Engineer: The target is a DUF1987 domain-containing protein from Carboxylicivirga, and the site spans helices and their adjoining loops.

The target sequence is: MKPLVKEATPKTPYLNFNATNGYFQIAGKSIPENPHNLFDPILEWLDDYTSNPLPETKVDIKLEYFNTSSSVFLLSVLKKLKALYKEGYETNICWYCDKKDDDMIEAGEDYQSIIDIPIKIIEV

The starting nanobody, numbered sequentially rather than by an antibody scheme, is: QVQLVESGGGLVRPGGSLRLSCAASGSSISSLVVGWYRQAPGKQRELVARIGSKGITKYADSVKGRFTISRDNAKNAVYLQMNSLKPEDTAVYYCNADDLGDWDLDYWGQGTQVTVSS

Predicted complex (target, then binder):
Amino acid sequence: MKPLVKEATPKTPYLNFNATNGYFQIAGKSIPENPHNLFDPILEWLDDYTSNPLPETKVDIKLEYFNTSSSVFLLSVLKKLKALYKEGYETNICWYCDKKDDDMIEAGEDYQSIIDIPIKIIEV
Amino acid sequence: QVQLVESGGGLVRPGGSLRLSCAASGSSISSLVVGWYRQAPGKQRELVARIGSKGITKYADSVKGRFTISRDNAKNAVYLQMNSLKPEDTAVYYCNADDLGDWDLDYWGQGTQVTVSS
Repeated sequence: MKPLVKEATPKTPYLNFNATNGYFQIAGKSIPENPHNLFDPILEWLDDYTSNPLPETKVDIKLEYFNTSSSVFLLSVLKKLKALYKEGYETNICWYCDKKDDDMIEAGEDYQSIIDIPIKIIEV
Repeated sequence: QVQLVESGGGLVRPGGSLRLSCAASGSSISSLVVGWYRQAPGKQRELVARIGSKGITKYADSVKGRFTISRDNAKNAVYLQMNSLKPEDTAVYYCNADDLGDWDLDYWGQGTQVTVSS
């Protein structure tokens, strides 16, 4: 399975999704003009991965900012990870936010509540 | 559209055993994640055990080594073998099936009472 790797732009995050080691990272800002161009490849990649996943998957979400359209797609990403977790695979999701960024901390807590699986909030 | 019916609850002495059954009808549960939850009076419902569609199991720490979850897809059923029962296991036990492909769609049974008492 090919890794999904995209460099960050001013409007789209860095992506590094690696099926060989089970490490996924999203970092930067997510304010895409067309959120489908950013997220549809991610969701498709995750469908392929979750059909035959590794025993352990680690996900680091390091978003500095995201807009409303990204928030809906990010929920869809998290729901695919929820499915992986509920099937019994080890699934570790970390939400990184600046300790002074109350909005990003609250966003992480909201996703944690909505998804209802372990998401570790890491204030840095 | 799945209906779940739990059975096998009852009164048992401490150290005894019970086997709970969750029979499904309407549609197959073979692709669903199925779990047993329990709720004691005045307490929140808690996960007891879960079995994935591929047979991977998870257990609450309080029941590990005493309880075993299993599934029989040919019978469209899931079971919870409960050994070395303690008074703290007294609760209503609920079966839950979760459709991983269609978010917001899960199914609950009506529950079966388990009472562990001398």

How do they meet?

Analyst: All structures and outcomes here are computed, not measured. The nanobody's three binding loops, the CDRs, gather around target Lys86 and Glu87 at the end of a helix.

Engineer: In the binder's CDR2, Gly52 grazes target Glu87, while Trp103 in CDR3 has no stable contact. What does Gly52Asn/Trp103Asp do?

Analyst: Predicted binding is far weaker, with no reliable pose. Position 52 may lack room for a side chain, though neither substitution is tested alone.

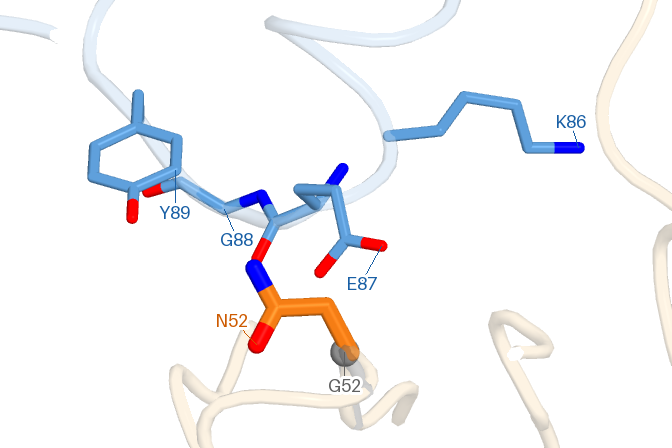
Gly52Asn is overlaid on the earlier pose, with the old residue gray, the new one orange and target Lys86 to Tyr89 blue. Only one of the repeated predictions is pictured each time, with dashes for its possible hydrogen bonds; the text counts only contacts that most of the models share.

Engineer: What about Ser53Asp/Ile56Ala in CDR2? Ser53 hydrogen-bonds to target Glu87 through backbone and side chain, and Ile56 rests on target Gly88 and Tyr89.

Analyst: This mutant is predicted to bind much worse and cannot be placed confidently. Aspartate probably repels Glu87, and alanine offers less packing surface.

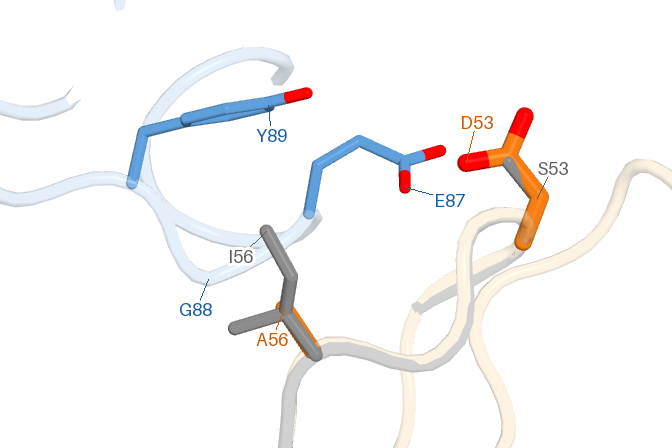
Ser53Asp/Ile56Ala is overlaid on the earlier pose beside target Glu87, Gly88 and Tyr89.

Engineer: In CDR3, Asp98 forms a salt bridge with target Lys86, and Asp104 has no regular partner. How does Asp98Glu/Asp104Glu fare?

Analyst: Predicted binding is improved, making this the current lead. Glu98 keeps the bridge, and Glu104 lies against target Lys79. Glutamate's extra methylene plausibly helps the same charge reach these lysines.

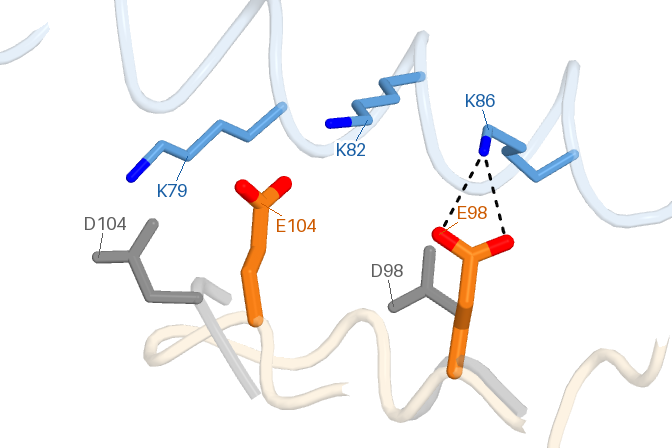
Asp98Glu/Asp104Glu appears with target Lys79, Lys82 and Lys86.

Engineer: And Ser53Tyr/Leu100Phe? Ser53 bonds to target Glu87, while Leu100 in CDR3 sits against target Ala83 and Lys86.

Analyst: The predicted effect is strongly negative, and no dependable pose emerges. Either aromatic ring could be too bulky, and tyrosine probably cannot reproduce serine's close hydrogen bonding.

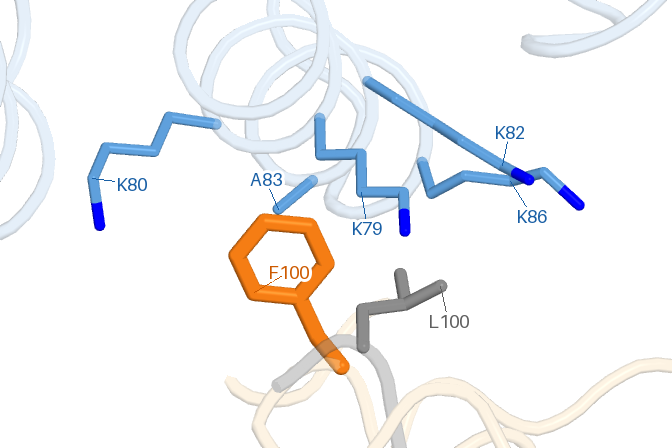
Leu100Phe is shown near target Lys82, Ala83 and Lys86.

Engineer: Lys54 in CDR2 hydrogen-bonds to the backbone of target Ser51, and Ile56 covers target Gly88 and Tyr89. What happens with Lys54Asp/Ile56Tyr?

Analyst: Predicted binding is greatly reduced, leaving the pose uncertain. Aspartate cannot donate lysine's hydrogen bond, and tyrosine may crowd the target loop.

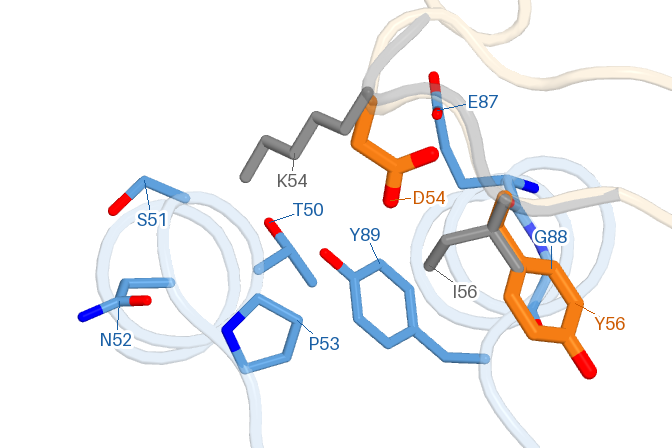
Lys54Asp/Ile56Tyr appears with target Ser51, Gly88 and Tyr89.

Engineer: Arg50 in CDR2 leans on target Lys86 despite their like charges, and Leu100 touches target Ala83 and Lys86. What of Arg50His/Leu100Ile?

Analyst: It is predicted to bind worse. His50 touches Lys86 and hydrogen-bonds to its backbone, and Ile100 keeps leucine's partners, but binder Glu104 loses target Lys79. The new shapes may shift CDR3.

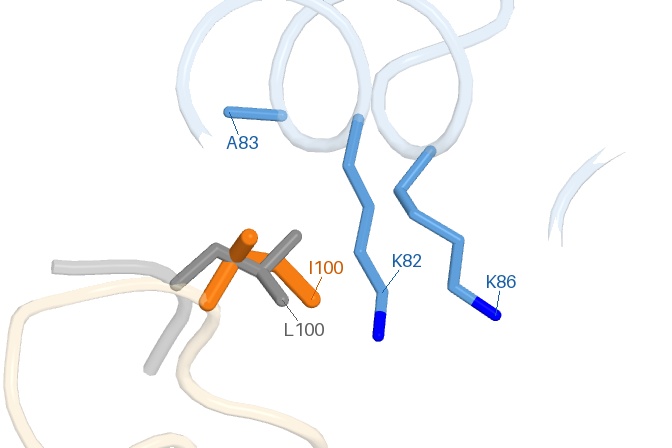
Leu100Ile is drawn beside target Lys82, Ala83 and Lys86.

Engineer: How about Lys58Val/Trp103Ile? Lys58 in CDR2 rests on target Gly88, and Trp103 has no lasting contact.

Analyst: Predicted binding is stronger, so this becomes the current lead. Val58 only brushes Gly88, and Ile103 finds no steady partner, so the contacts don't explain the gain.

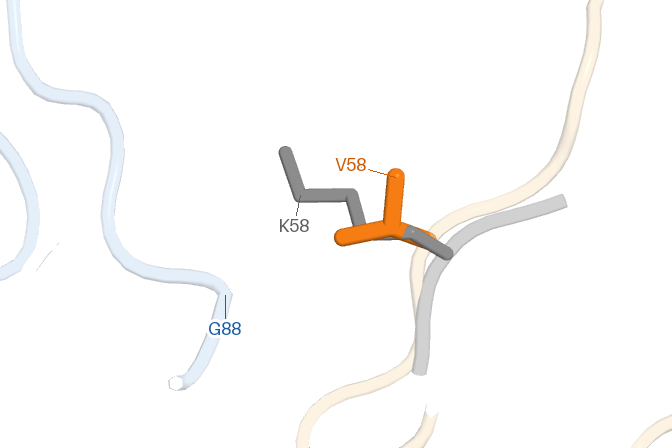
Lys58Val is shown with target Gly88.

Engineer: Glu98 now lies against target Lys86 in a salt bridge, and Glu104 bridges to target Lys82. What does Glu98Asp/Glu104Leu do?

Analyst: The predicted effect is negative. Asp98 keeps its contacts, while Leu104 touches target Lys79 but cannot pair with Lys82. The lost charge is a likely cause, although the shorter acid at 98 may contribute.

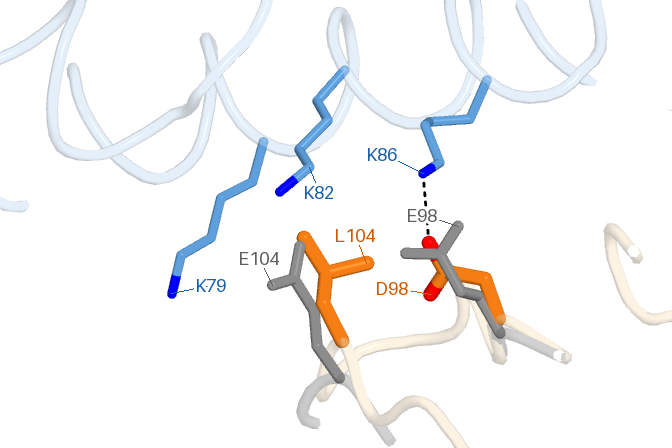
Glu98Asp/Glu104Leu appears with target Lys79, Lys82 and Lys86.

Engineer: Val33 in CDR1 nestles against target Lys86 and Glu87, and Gly52 skims that glutamate. And Val33Thr/Gly52Asn?

Analyst: Predicted binding is much weaker, without a trustworthy pose. Both mutants containing Asn52 behave this way, suggesting crowding, but threonine's hydroxyl might also disturb the packing at 33.

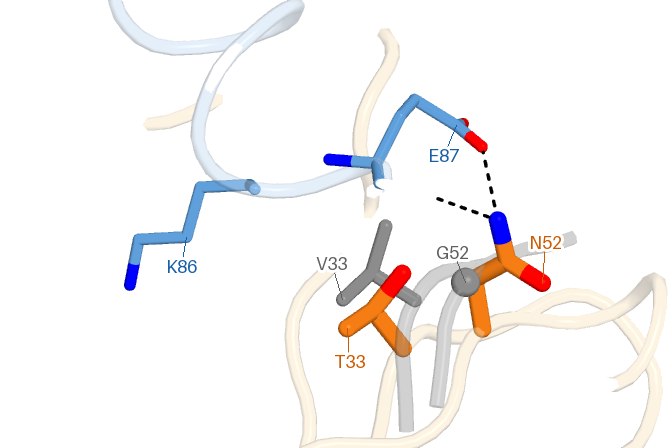
Val33Thr/Gly52Asn is drawn beside target Lys86 and Glu87.

Engineer: Lys54 bonds to the backbone of target Ser51, and Val58 lightly touches target Gly88. How does Lys54Pro/Val58Lys compare?

Analyst: It is predicted to bind far worse. Pro54 trades the hydrogen bond for contact with target Glu87 and Tyr89, and Lys58 settles back on Gly88. Proline's rigidity and lack of a donor probably hurt, and restoring Lys58 may undo some of the earlier gain.

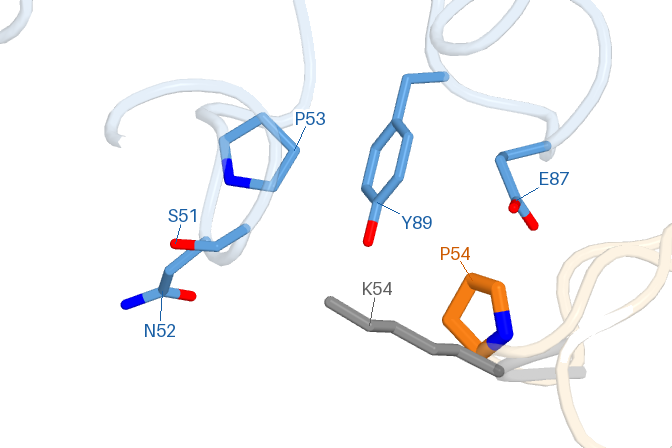
Lys54Pro is shown with target Ser51, Glu87 and Tyr89.

Engineer: What about Val58Thr/Asp106Glu? Val58 grazes target Gly88, and Asp106 in CDR3 has no consistent contact.

Analyst: The predicted effect is positive, and this is now the current lead. Thr58 still hardly meets Gly88, Glu106 gains no stable partner, and binder Arg50 loses a hydrogen bond that the previous lead makes to the backbone of target Lys86. These contacts leave the improvement unexplained.

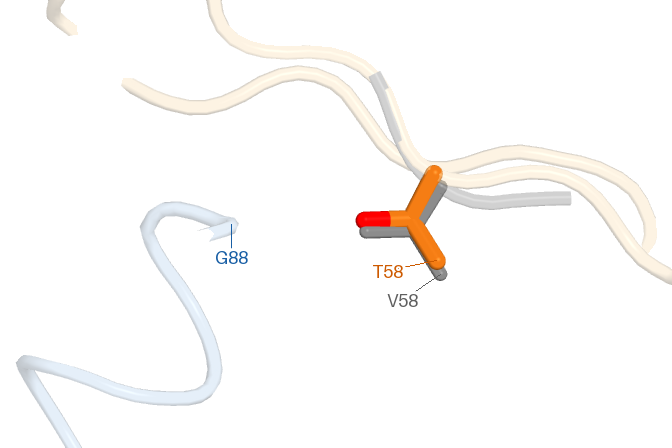
Val58Thr appears next to target Gly88.

Engineer: Val33 contacts target Lys86 and Glu87, and Leu100 contacts target Ala83 and Lys86. What follows from Val33Pro/Leu100Ile?

Analyst: Predicted binding is reduced. Pro33 keeps Lys86 but loses Glu87, while Ile100 adds target Lys82. The lost packing may outweigh that addition, or isoleucine's branching may fit less well.

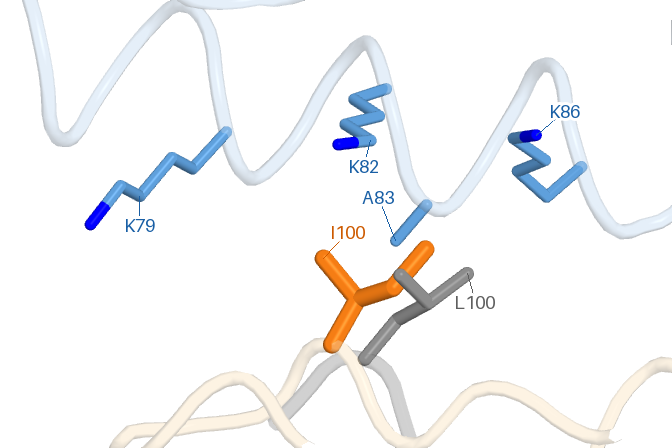
Leu100Ile is drawn with target Lys79, Lys82, Ala83 and Lys86.

Engineer: And Val33Arg/Leu100Ile, replacing the same residues around target Ala83, Lys86 and Glu87?

Analyst: This mutant is predicted to bind much worse and has no reliable placement. Since the previous mutant also carries Ile100, the steeper drop points to Arg33, probably too large and too positive beside Lys86.

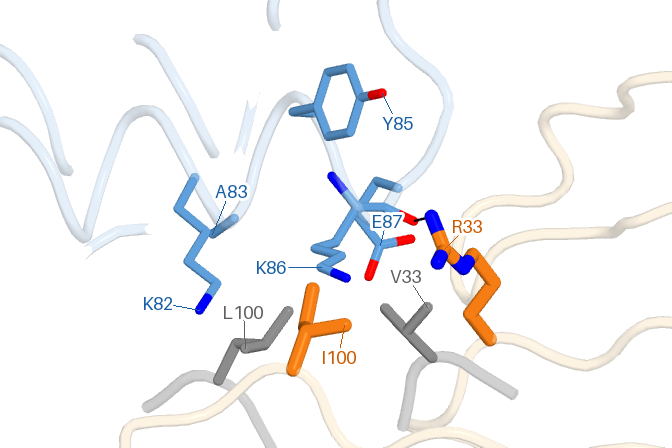
Val33Arg/Leu100Ile appears with target Ala83, Lys86 and Glu87.

Engineer: Arg50 lies against target Lys86, while Glu104 touches target Lys79 and bridges to Lys82. What does Arg50Tyr/Glu104Asp do?

Analyst: Predicted binding is far weaker. Tyr50 still meets Lys86, Asp104 keeps the bridge, and the backbone of binder Asp102 gains a hydrogen bond to Lys79. However, position 104 loses its packing against Lys79, as binder Glu98 does against Lys86. That suggests close fit matters alongside charge pairing.

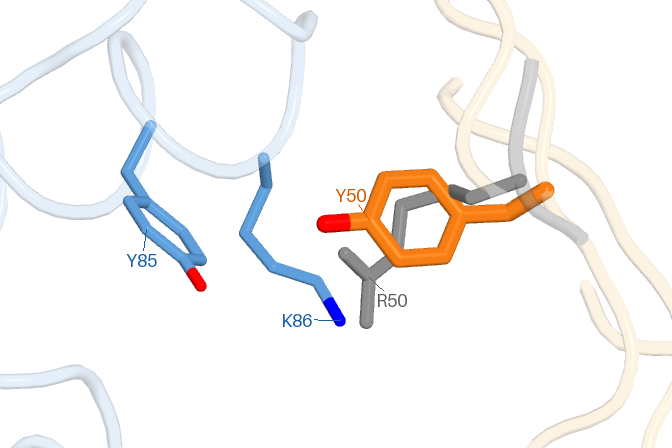
Arg50Tyr is shown beside target Tyr85 and Lys86.

Engineer: How about Glu98Trp/Leu100Met? Glu98 touches and pairs with target Lys86, and Leu100 rests on target Ala83 and Lys86.

Analyst: The predicted effect is strongly negative. Trp98 contacts Ala83 and Lys86, Met100 contacts Ala83 and target Glu87, and binder Glu104 loses its bridge to target Lys82. Nonpolar contact apparently cannot replace the salt bridges from 98 and 104.

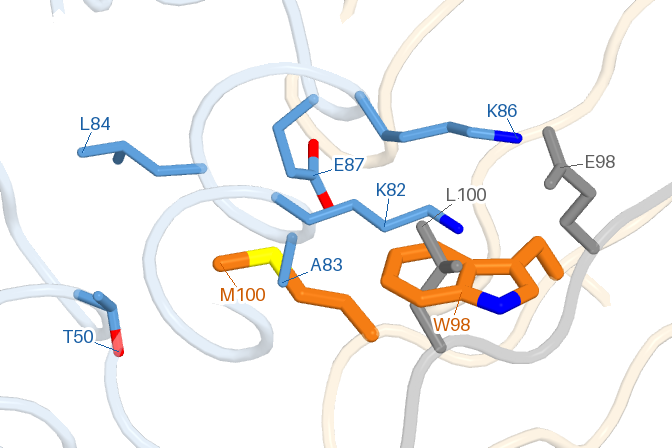
Glu98Trp/Leu100Met appears with target Lys82, Ala83, Lys86 and Glu87.

Engineer: Arg50 leans on target Lys86, and Gly52 just reaches target Glu87. What happens with Arg50Tyr/Gly52His?

Analyst: Predicted binding is greatly reduced, with no convincing pose. Tyr50 retains a pose in its other mutant, so crowding by His52 is a plausible cause, though tyrosine may also hurt.

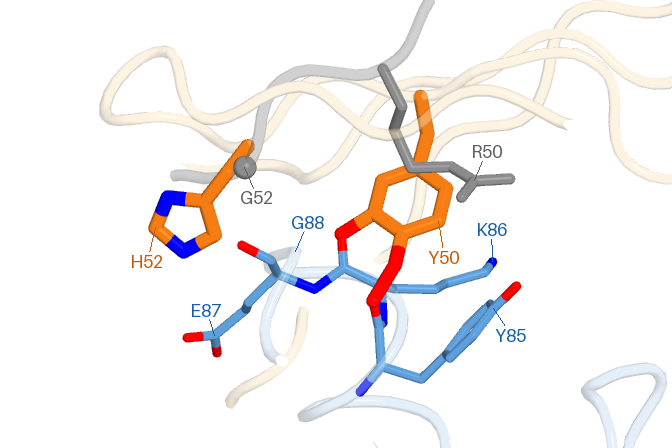
Arg50Tyr/Gly52His is drawn with target Tyr85 to Gly88.

Engineer: And Arg50Lys/Ser53Leu, where Arg50 touches target Lys86 and Ser53 hydrogen-bonds to target Glu87?

Analyst: It is predicted to bind far worse, and its pose is unresolved. Lysine preserves the charge at 50, so the likelier cause is leucine, which adds bulk and removes serine's hydroxyl. Their effects cannot be separated here.

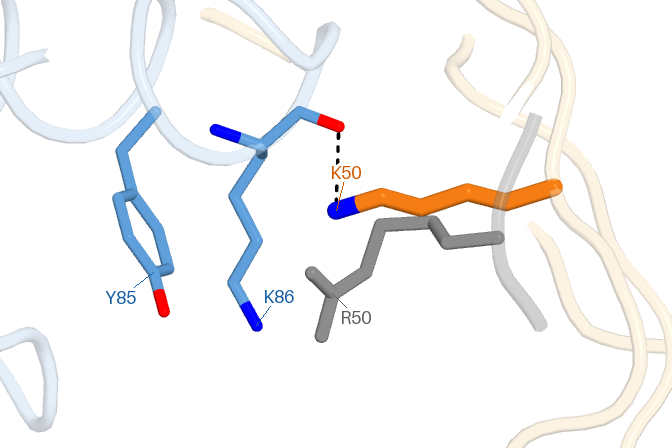
Arg50Lys is shown near target Tyr85 and Lys86.

Engineer: Which design is best overall?

Analyst: The current lead, carrying Lys58Thr/Asp98Glu/Trp103Ile/Asp104Glu/Asp106Glu, is predicted to bind far better than the start, with a confidently modelled interface.

Its sequence is: QVQLVESGGGLVRPGGSLRLSCAASGSSISSLVVGWYRQAPGKQRELVARIGSKGITTYADSVKGRFTISRDNAKNAVYLQMNSLKPEDTAVYYCNAEDLGDIELEYWGQGTQVTVSS

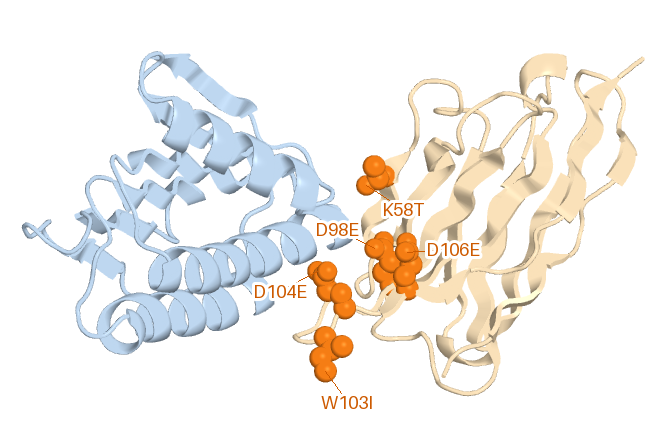
The whole final complex shows the target in pale blue and the binder in pale orange, with side chains that differ from the start as orange spheres.

Engineer: What does this target want from a binder?

Analyst: The predictions favor long acidic side chains facing the target's lysines: binder Glu98 at Lys86, and binder Glu104 at Lys79 and Lys82. They also favor modest nonpolar side chains, with Val33 against target Lys86 and Glu87, Leu100 against target Ala83 and Lys86, and Ile56 over target Gly88 and Tyr89.

In CDR2, they favor keeping Arg50 against target Lys86, tiny Gly52, and the hydrogen-bond donors Ser53 and Lys54 for target Glu87 and Ser51 respectively. Binder positions 58, 103 and 106 accept change, without clear contact explanations.

They argue against bulk at binder positions 52 and 53, arginine at 33, acids at 53 or 54, and removing the charge at 98 or 104. Because the substitutions come in pairs, these preferences for single positions remain inferences.